User: The target is a phosphotyrosine protein phosphatase I domain-containing protein from unclassified Candidatus Rokubacteria: MNFLFVCTGNVSRSPAAEAVFQDLTSGRYGIRSAGISRFCPRPLSRDDVGWADVVAVMEGDHRAFIVERWPDAASKVRVLEIEDRYHRHDPVLLRLLEAKLGTLLAEIEGGGMIGT

The starting design is a 92-residue minibinder: SVIVTARGEEHEFDIRDARNLRRSARRIVRRLDPRVGRAVRRVTVLRLTRGAIIDFDDANGRVIGEVIVEDGPDSPNVQVWFRDRRIVLPAR

Computed backbone of the complex, before any changes:
């Protein structure tokens, strides 16, 4: 099972999500991160969207971008609701990611819990 | 509108107004890097629900600058990206 994390610039939120999810899953899953900016280090590609079974984005605008370009991906997009305000290693970001990605993981593995 | 200060100047970005986005993005890019400002041949605006992305392409179609407007509830900001550096400007 393959997970793709998407934010705008691919420098803070999506690389942090990638690292946190790698730790939470102990390498059980395929993991990538990307950004919707054309100028970011790893611009989101059609190949990334096709490769992913779950696309976890940080905000609703990331979902809108993906769905407009690849409408068939809509059902695999999840929005984490994490704003662009954290440095990559910010402890607040990491704790927020641990909570939200833990919930996502529980839902995907069939033990989903209601709440954040 | 998102209002930021760059090198002592205020710049206003209204994500609902593509003409404003082009003008403000051109002005802030020229202010922060005049060499990039001179090399620009095409400006492309992508408006989002709570933000905008403005790309600056050179004559060869390569992105040489980018302005990202975030008009979110908690931390509105503008980011200006060049080849080797990123400048993040919080809103006032």
């Amino acid at each position: 099972m393959n997970f793709l994390f998407v934010c705008t610039g691919n420098v803070s939120r999506s690389p942090a999500a990638e690292a946190v999810f790698q730790d939470l899953t102990s390498g059980r899953y395929g993991i990538r991160s990307a950004g919707i900016s054309r100028f970011c280090p790893r611009p989101l590609s059609r190949d990334d969207v096709g490769w992913a079974d779950v696309v976890a984005v940080m905000e609703g605008d990331h979902r809108a971008f993906i769905v407009e370009r690849w409408p068939d991906a809509a059902s695999k997009v999840r929005v984490l609701e994490i704003e662009d305000r954290y440095h990559r290693h910010d402890p607040v970001l990491l704790r927020l990611l641990e909570a939200k990605l833990g919930t996502l993981l529980a839902e995907i593995e069939g033990g989903g819990m209601i709440g954040t | 509108s998102v209002i930021v200060t760059a090198r002592g100047e205020e710049h206003e970005f209204d994500i609902r107004d593509a003409r404003n986005l082009r003008r403000s993005a051109r002005r802030i890019v020229r202010r922060l890097d005049p060499r990039v400002g001179r090399a620009v041949r095409r400006v492309t605006v992508l408006r989002l629900t709570r933000g905008a992305i403005i790309d600056f392409d050179d004559a060869n179609g390569r992105v040489i600058g980018e302005v990202i407007v975030e008009d979110g509830p908690d931390s509105p900001n503008v980011q200006v990206w060049f080849r080797d550096r990123r400048i993040v400007l919080p809103a006032r």

Where do they meet?

Advisor: The binder's strands and loops cover target loops around Thr8, Ile36 to Cys40 and Glu83 to Arg85, plus a helix carrying Asp61 and Phe65. The structures and every effect on binding are computed predictions, not measurements. All substitutions are in the binder, and each variant is compared with the parent sequence, the best design so far.

User: Does p.Glu66Gln with p.Ser75Ala strengthen the binder's hold?

Advisor: No, predicted binding gets weaker. In the parent sequence, Glu66 hydrogen-bonds to target Ser37 and the Arg38 backbone, while binder Ser75 rests against target Arg85. The variant cannot be placed reliably. Neutral glutamine may accept those bonds less well, but either substitution could be responsible.

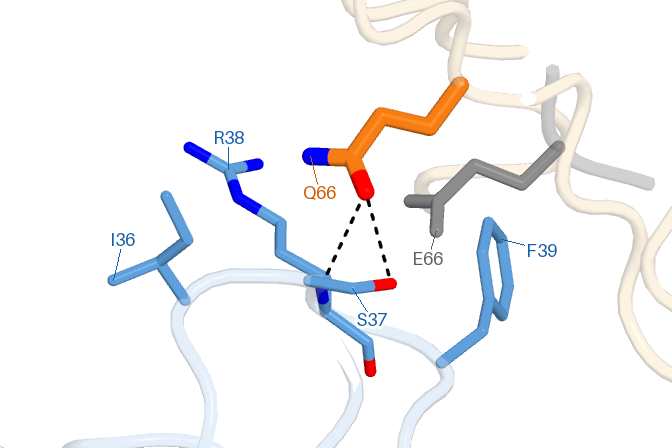
p.Glu66Gln near target Ser37 and Arg38, with the old side chain gray, the new one orange and target residues blue. Only one of the repeated predictions is pictured each time, with dashes for its possible hydrogen bonds; the description keeps to bonds found in a majority of the models.

User: I'm curious whether p.Thr49Val with p.Arg50Val leaves the target more firmly bound.

Advisor: No, less firmly, by prediction. Both original residues make backbone hydrogen bonds to target Asp61, and Thr49 also bonds through its side chain. Valine lacks that hydroxyl and might distort the loop, though no dependable pose shows this.

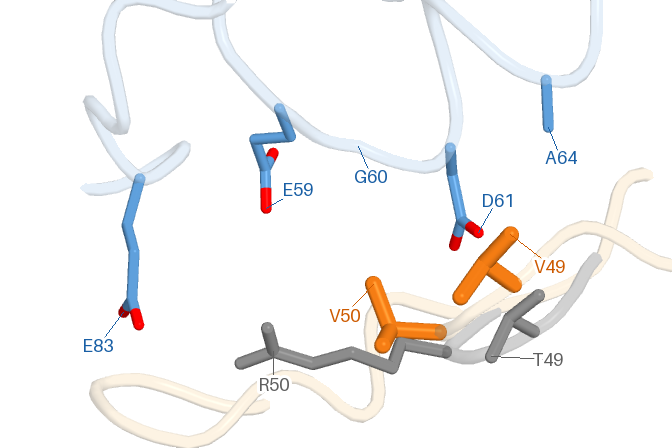
p.Thr49Val and p.Arg50Val overlaid on the parent pose, near target Asp61.

User: After p.Glu66Leu, how well does it bind?

Advisor: Far less well, the prediction says, and its placement is uncertain. Leucine's side chain cannot hydrogen-bond to target Ser37 or the Arg38 backbone, suggesting that hydrophobic bulk cannot replace glutamate's polar contacts.

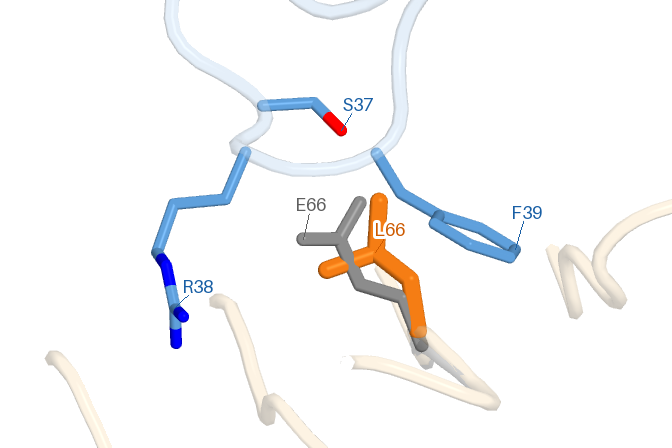
p.Glu66Leu overlaid on the parent pose, near target Ser37 to Phe39.

User: Is binding better after p.Arg50Tyr, or not?

Advisor: It's predicted to be worse, with no clear pose. Binder Arg50 bonds to target Asp61 through its backbone, which tyrosine could also do. Perhaps arginine's positive charge suits this acidic neighborhood.

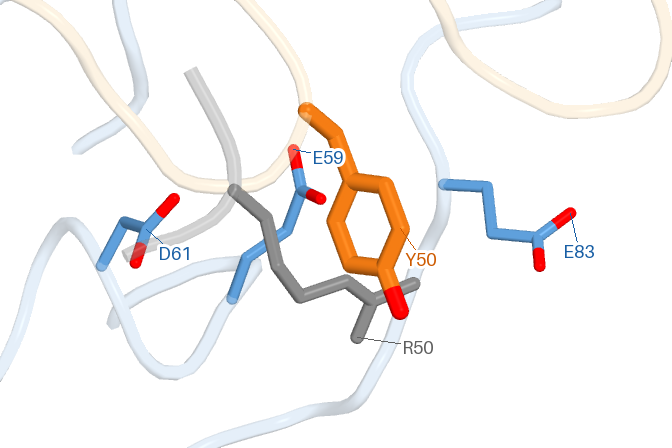
p.Arg50Tyr near target Glu59, Asp61 and Glu83.

User: Does p.Gly51Met strengthen the hold?

Advisor: Yes, it greatly strengthens predicted binding. Glycine only grazes target Asp61, whereas methionine packs against it, plausibly filling a gap. Binder Glu70 also settles against target Asp84 and no longer crowds the like-charged Glu59, while binder Trp81 loses contact with target Val11. Met51 joins the parent sequence.

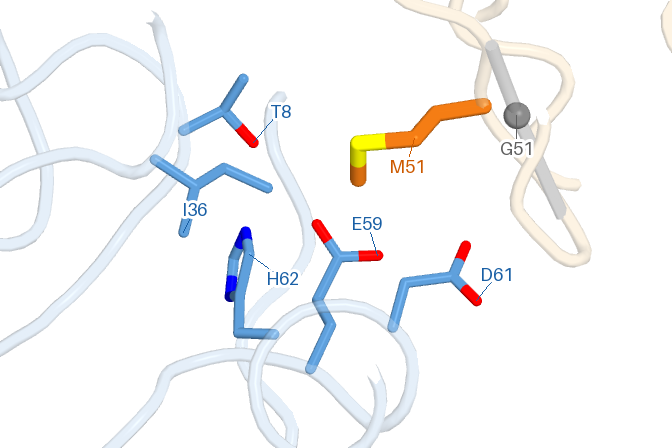
p.Gly51Met near target Asp61 and His62.

User: Would p.Leu48Val with p.Met51Arg leave the target more firmly bound?

Advisor: No, much less firmly, as modelled. Binder Leu48 and Met51 both lie against target Asp61, and the variant has no reliable pose. Valine may fall short, or arginine may fit poorly despite the nearby acid; their effects are not separated.

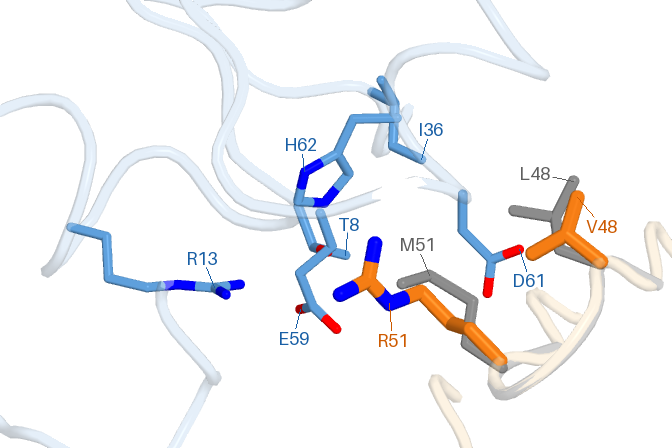
p.Leu48Val and p.Met51Arg overlaid on the parent pose, near target Asp61.

User: How well does it bind after p.Trp81Leu?

Advisor: It is expected to bind far less well. Binder Trp81 spreads across target Gly9, Phe39 and Cys40. The variant's placement is unresolved, but leucine probably cannot cover the same surface as the broad aromatic ring.

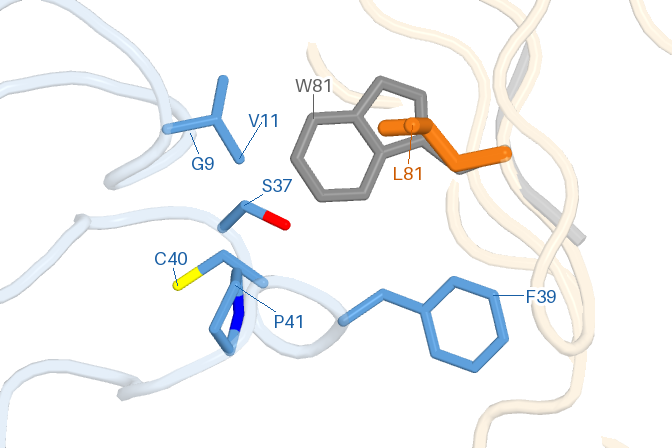
p.Trp81Leu overlaid on the parent pose, near target Gly9, Phe39 and Cys40.

User: Is binding better after p.Phe82Leu?

Advisor: No, it's computed to be far worse, without a trustworthy pose. Binder Phe82 hardly reaches target Phe39, so contacts don't explain the drop. The ring might support the binder's own fold.

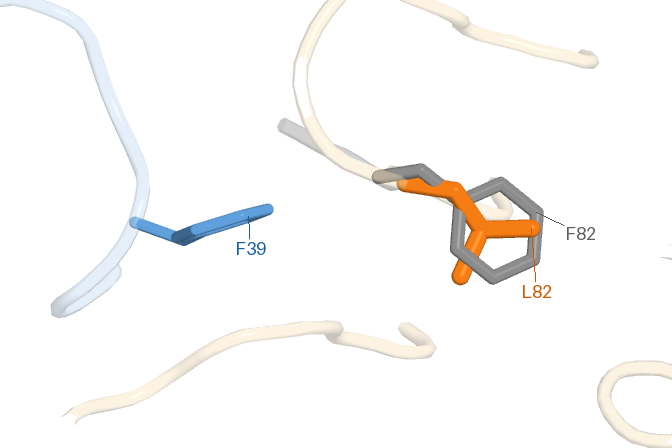
p.Phe82Leu overlaid on the parent pose, near target Phe39.

User: Does p.Glu70Asp with p.Arg83Gln tighten the hold?

Advisor: No, predicted binding gets much weaker. Binder Glu70 presses against the similarly charged target Asp84, and binder Arg83 just brushes target Phe39. Aspartate keeps the negative charge on a shorter arm, while glutamine removes a positive one. With no dependable pose, the cause remains unclear.

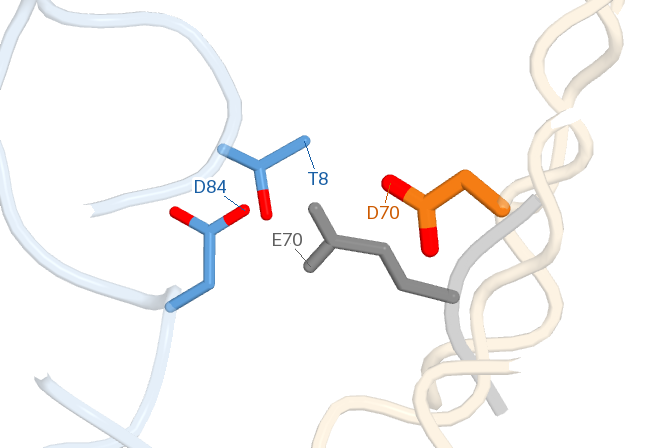
p.Glu70Asp near target Thr8 and Asp84.

User: I wonder whether p.Glu70Asn with p.Asn77His holds the target more firmly.

Advisor: Yes, more firmly, by prediction. Neutral Asn70 has little contact with target Asp84, while His77 packs against it where asparagine only skimmed it. Reduced repulsion, added packing or both could explain the gain. Both substitutions enter the parent sequence.

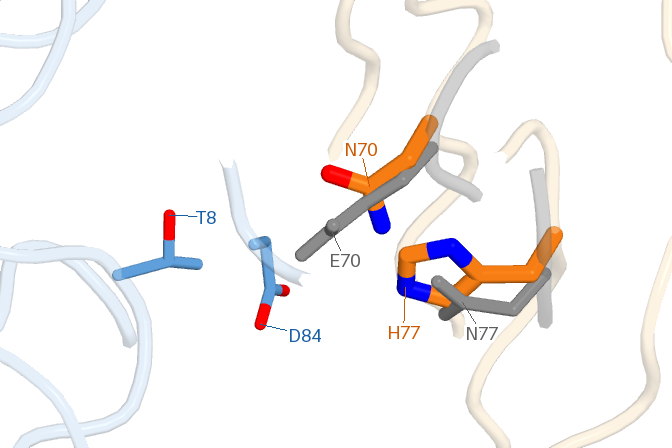
p.Glu70Asn and p.Asn77His near target Thr8 and Asp84.

User: After p.Asp57Glu, how well does it bind?

Advisor: Less well than before, as modelled. Either acid forms a salt bridge with target Arg38, so the contacts offer no explanation. The longer side chain may be costlier to hold in place.

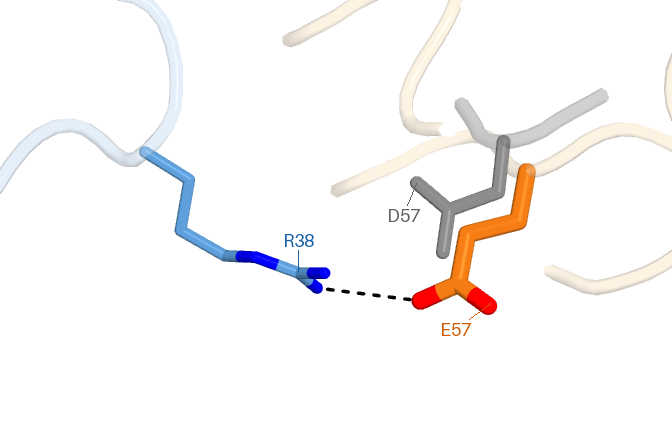
p.Asp57Glu near target Arg38.

User: Is binding better after p.Leu48Ser with p.Phe82Ile, or not?

Advisor: It's predicted to be worse. Ser48 keeps leucine's packing against target Asp61, adds a hydrogen bond to it and reaches target Phe65. Binder Met51 and Ile53 also meet Phe65, and Met51 meets target His62. However, binder Thr49 loses its side-chain bond to Asp61, and Ile82 loses phenylalanine's faint contact with target Phe39. Removing that ring may outweigh the added contacts, though neither substitution is isolated.

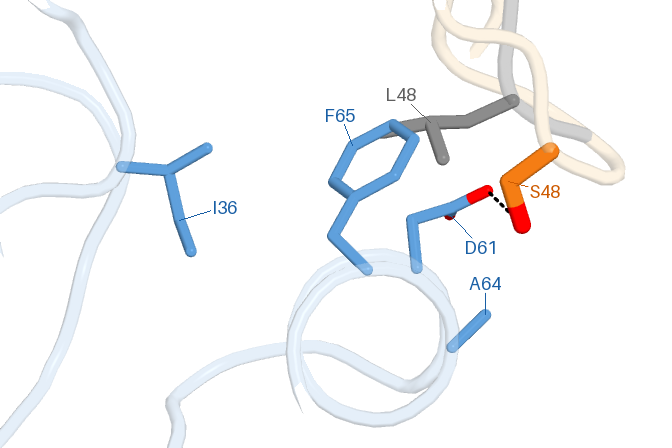
p.Leu48Ser near target Asp61 and Phe65.

User: Does p.Val63Pro with p.Asp74Arg strengthen the hold?

Advisor: Yes, it strengthens predicted binding, and both are carried forward. Proline keeps valine's contacts with target Arg38 and Phe39 and may stiffen the loop. Asp74 sits beside the like-charged target Glu83 and forms a salt bridge with target Arg85; Arg74 reverses this, bridging to Glu83 and packing against both despite Arg85's positive charge. Either substitution could drive the gain.

Elsewhere, binder Ile53 shifts from target Ile36 to Phe65, binder Leu48 and Ile68 reach target Ala64 and Ser37 respectively, and binder Thr49 loses its side-chain bond to target Asp61.

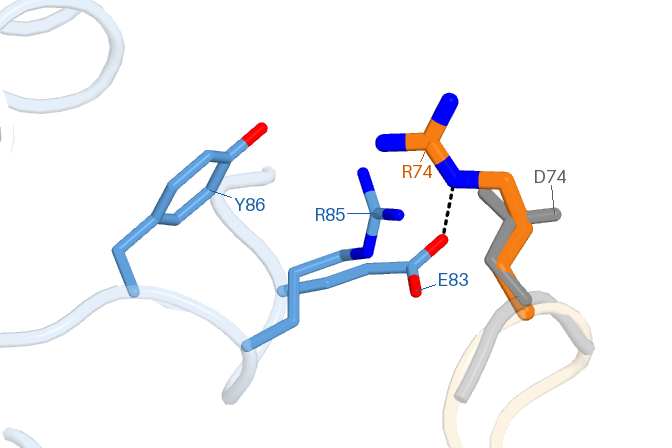
p.Asp74Arg near target Glu83 and Arg85.

User: Would p.Gly65Val with p.Glu66Tyr leave the target more firmly bound?

Advisor: No, far less firmly, the prediction says, with no settled pose. Binder Gly65 lightly touches target Arg38 and Phe39, so valine might crowd them. Tyrosine removes the carboxylate that bonds to target Ser37 and the Arg38 backbone, a loss shared with the earlier position 66 variants.

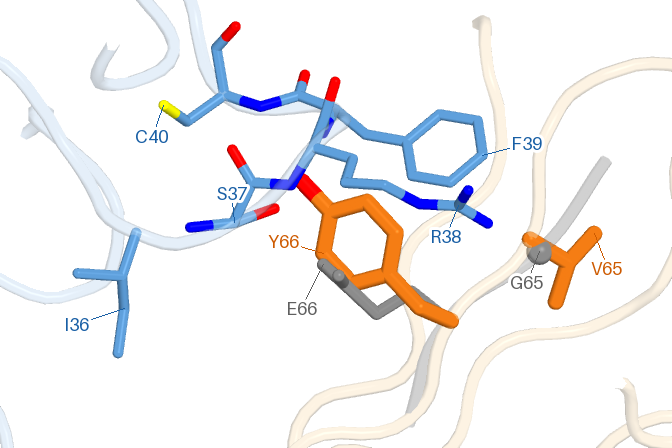
p.Gly65Val and p.Glu66Tyr overlaid on the parent pose, near target Ser37 to Phe39.

User: How well does it bind after p.Pro63Tyr with p.Asn70His?

Advisor: Far less well, as computed. Tyr63 retains proline's packing and adds a hydrogen bond to target Arg38. His70 keeps asparagine's hydrogen bond to target Glu59 and packs against it. But Arg38 loses its salt bridge with binder Asp57 and its packing with binder Asp55, and binder Leu48 leaves target Ala64. Disturbing the acids around Arg38 may be the cost.

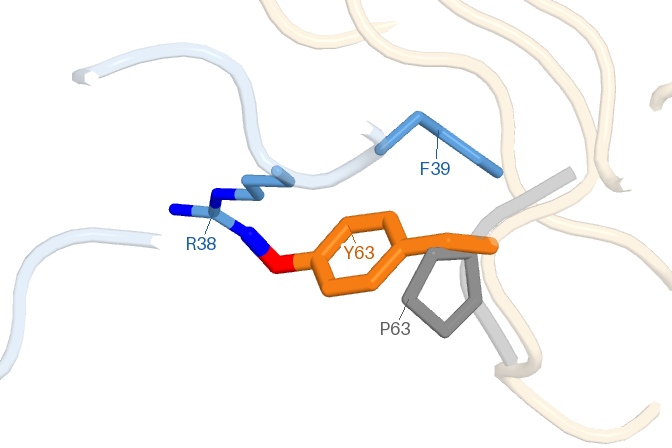
p.Pro63Tyr near target Arg38 and Phe39.

User: Is binding better after p.Asp57Glu with p.Gly65Ala?

Advisor: Not better; predicted binding is about unchanged, so the parent sequence stays. Glu57 keeps the salt bridge to target Arg38, which loses binder Asp55 but gains packing from binder Glu66. Ala65 grazes target Phe39, as glycine does, but no longer Arg38. Why Glu57 is tolerated this time is unclear, since both position 65 and the parent sequence differ.

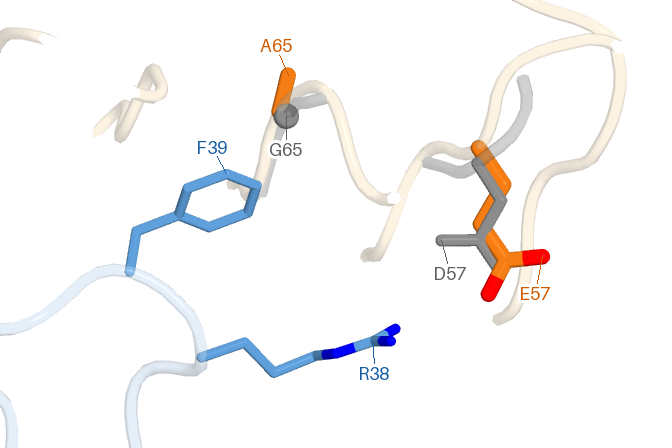
p.Asp57Glu and p.Gly65Ala near target Arg38 and Phe39.

User: Does p.Thr49Asn with p.Asn70Gln strengthen the hold?

Advisor: No, predicted binding stays roughly where it was, and neither is kept. Asn49 preserves the backbone bond to target Asp61. Gln70 gives up the hydrogen bond to target Glu59, and binder Arg74 stops packing against target Arg85, suggesting that those contacts are dispensable.

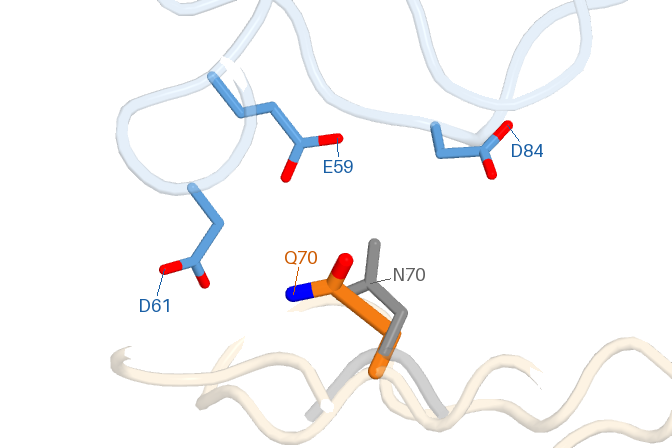
p.Asn70Gln near target Glu59, Asp61 and Asp84.

User: Which design is best overall?

Advisor: The one carrying p.Gly51Met, p.Val63Pro, p.Glu70Asn, p.Asp74Arg and p.Asn77His has a confidently modelled interface and far better predicted binding than the start: SVIVTARGEEHEFDIRDARNLRRSARRIVRRLDPRVGRAVRRVTVLRLTRMAIIDFDDANGRPIGEVIVNDGPRSPHVQVWFRDRRIVLPAR

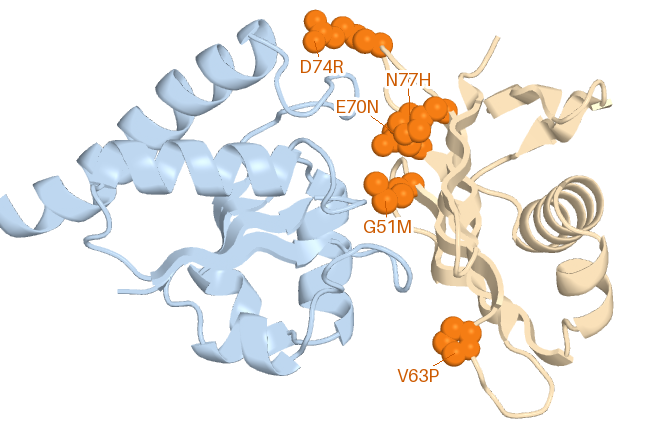
The final complex, with the target pale blue, the binder pale orange and side chains that differ from the start as orange spheres.

User: What does this target want from a binder?

Advisor: At the target's Ser37 to Cys40 loop, the predictions favor a binder with Glu66 accepting hydrogen bonds, Asp55 and Asp57 pairing with target Arg38, and Trp81 supplying a broad aromatic surface. Around target Asp61, they favor backbone bonds from binder positions 49 to 51 and packing from Leu48 and Met51, the only substitution shown to help alone. Facing the target's Glu59, Glu83 and Asp84, they favor a neutral amide at binder position 70, with His77 and Arg74, although these, like Pro63, are assessed only in pairs.

They disfavor replacing the binder's Glu66, Arg50, Trp81 or even Phe82, which scarcely meets the target. Paired substitutions also caution against arginine at 51, tyrosine at 63 and valine at 65.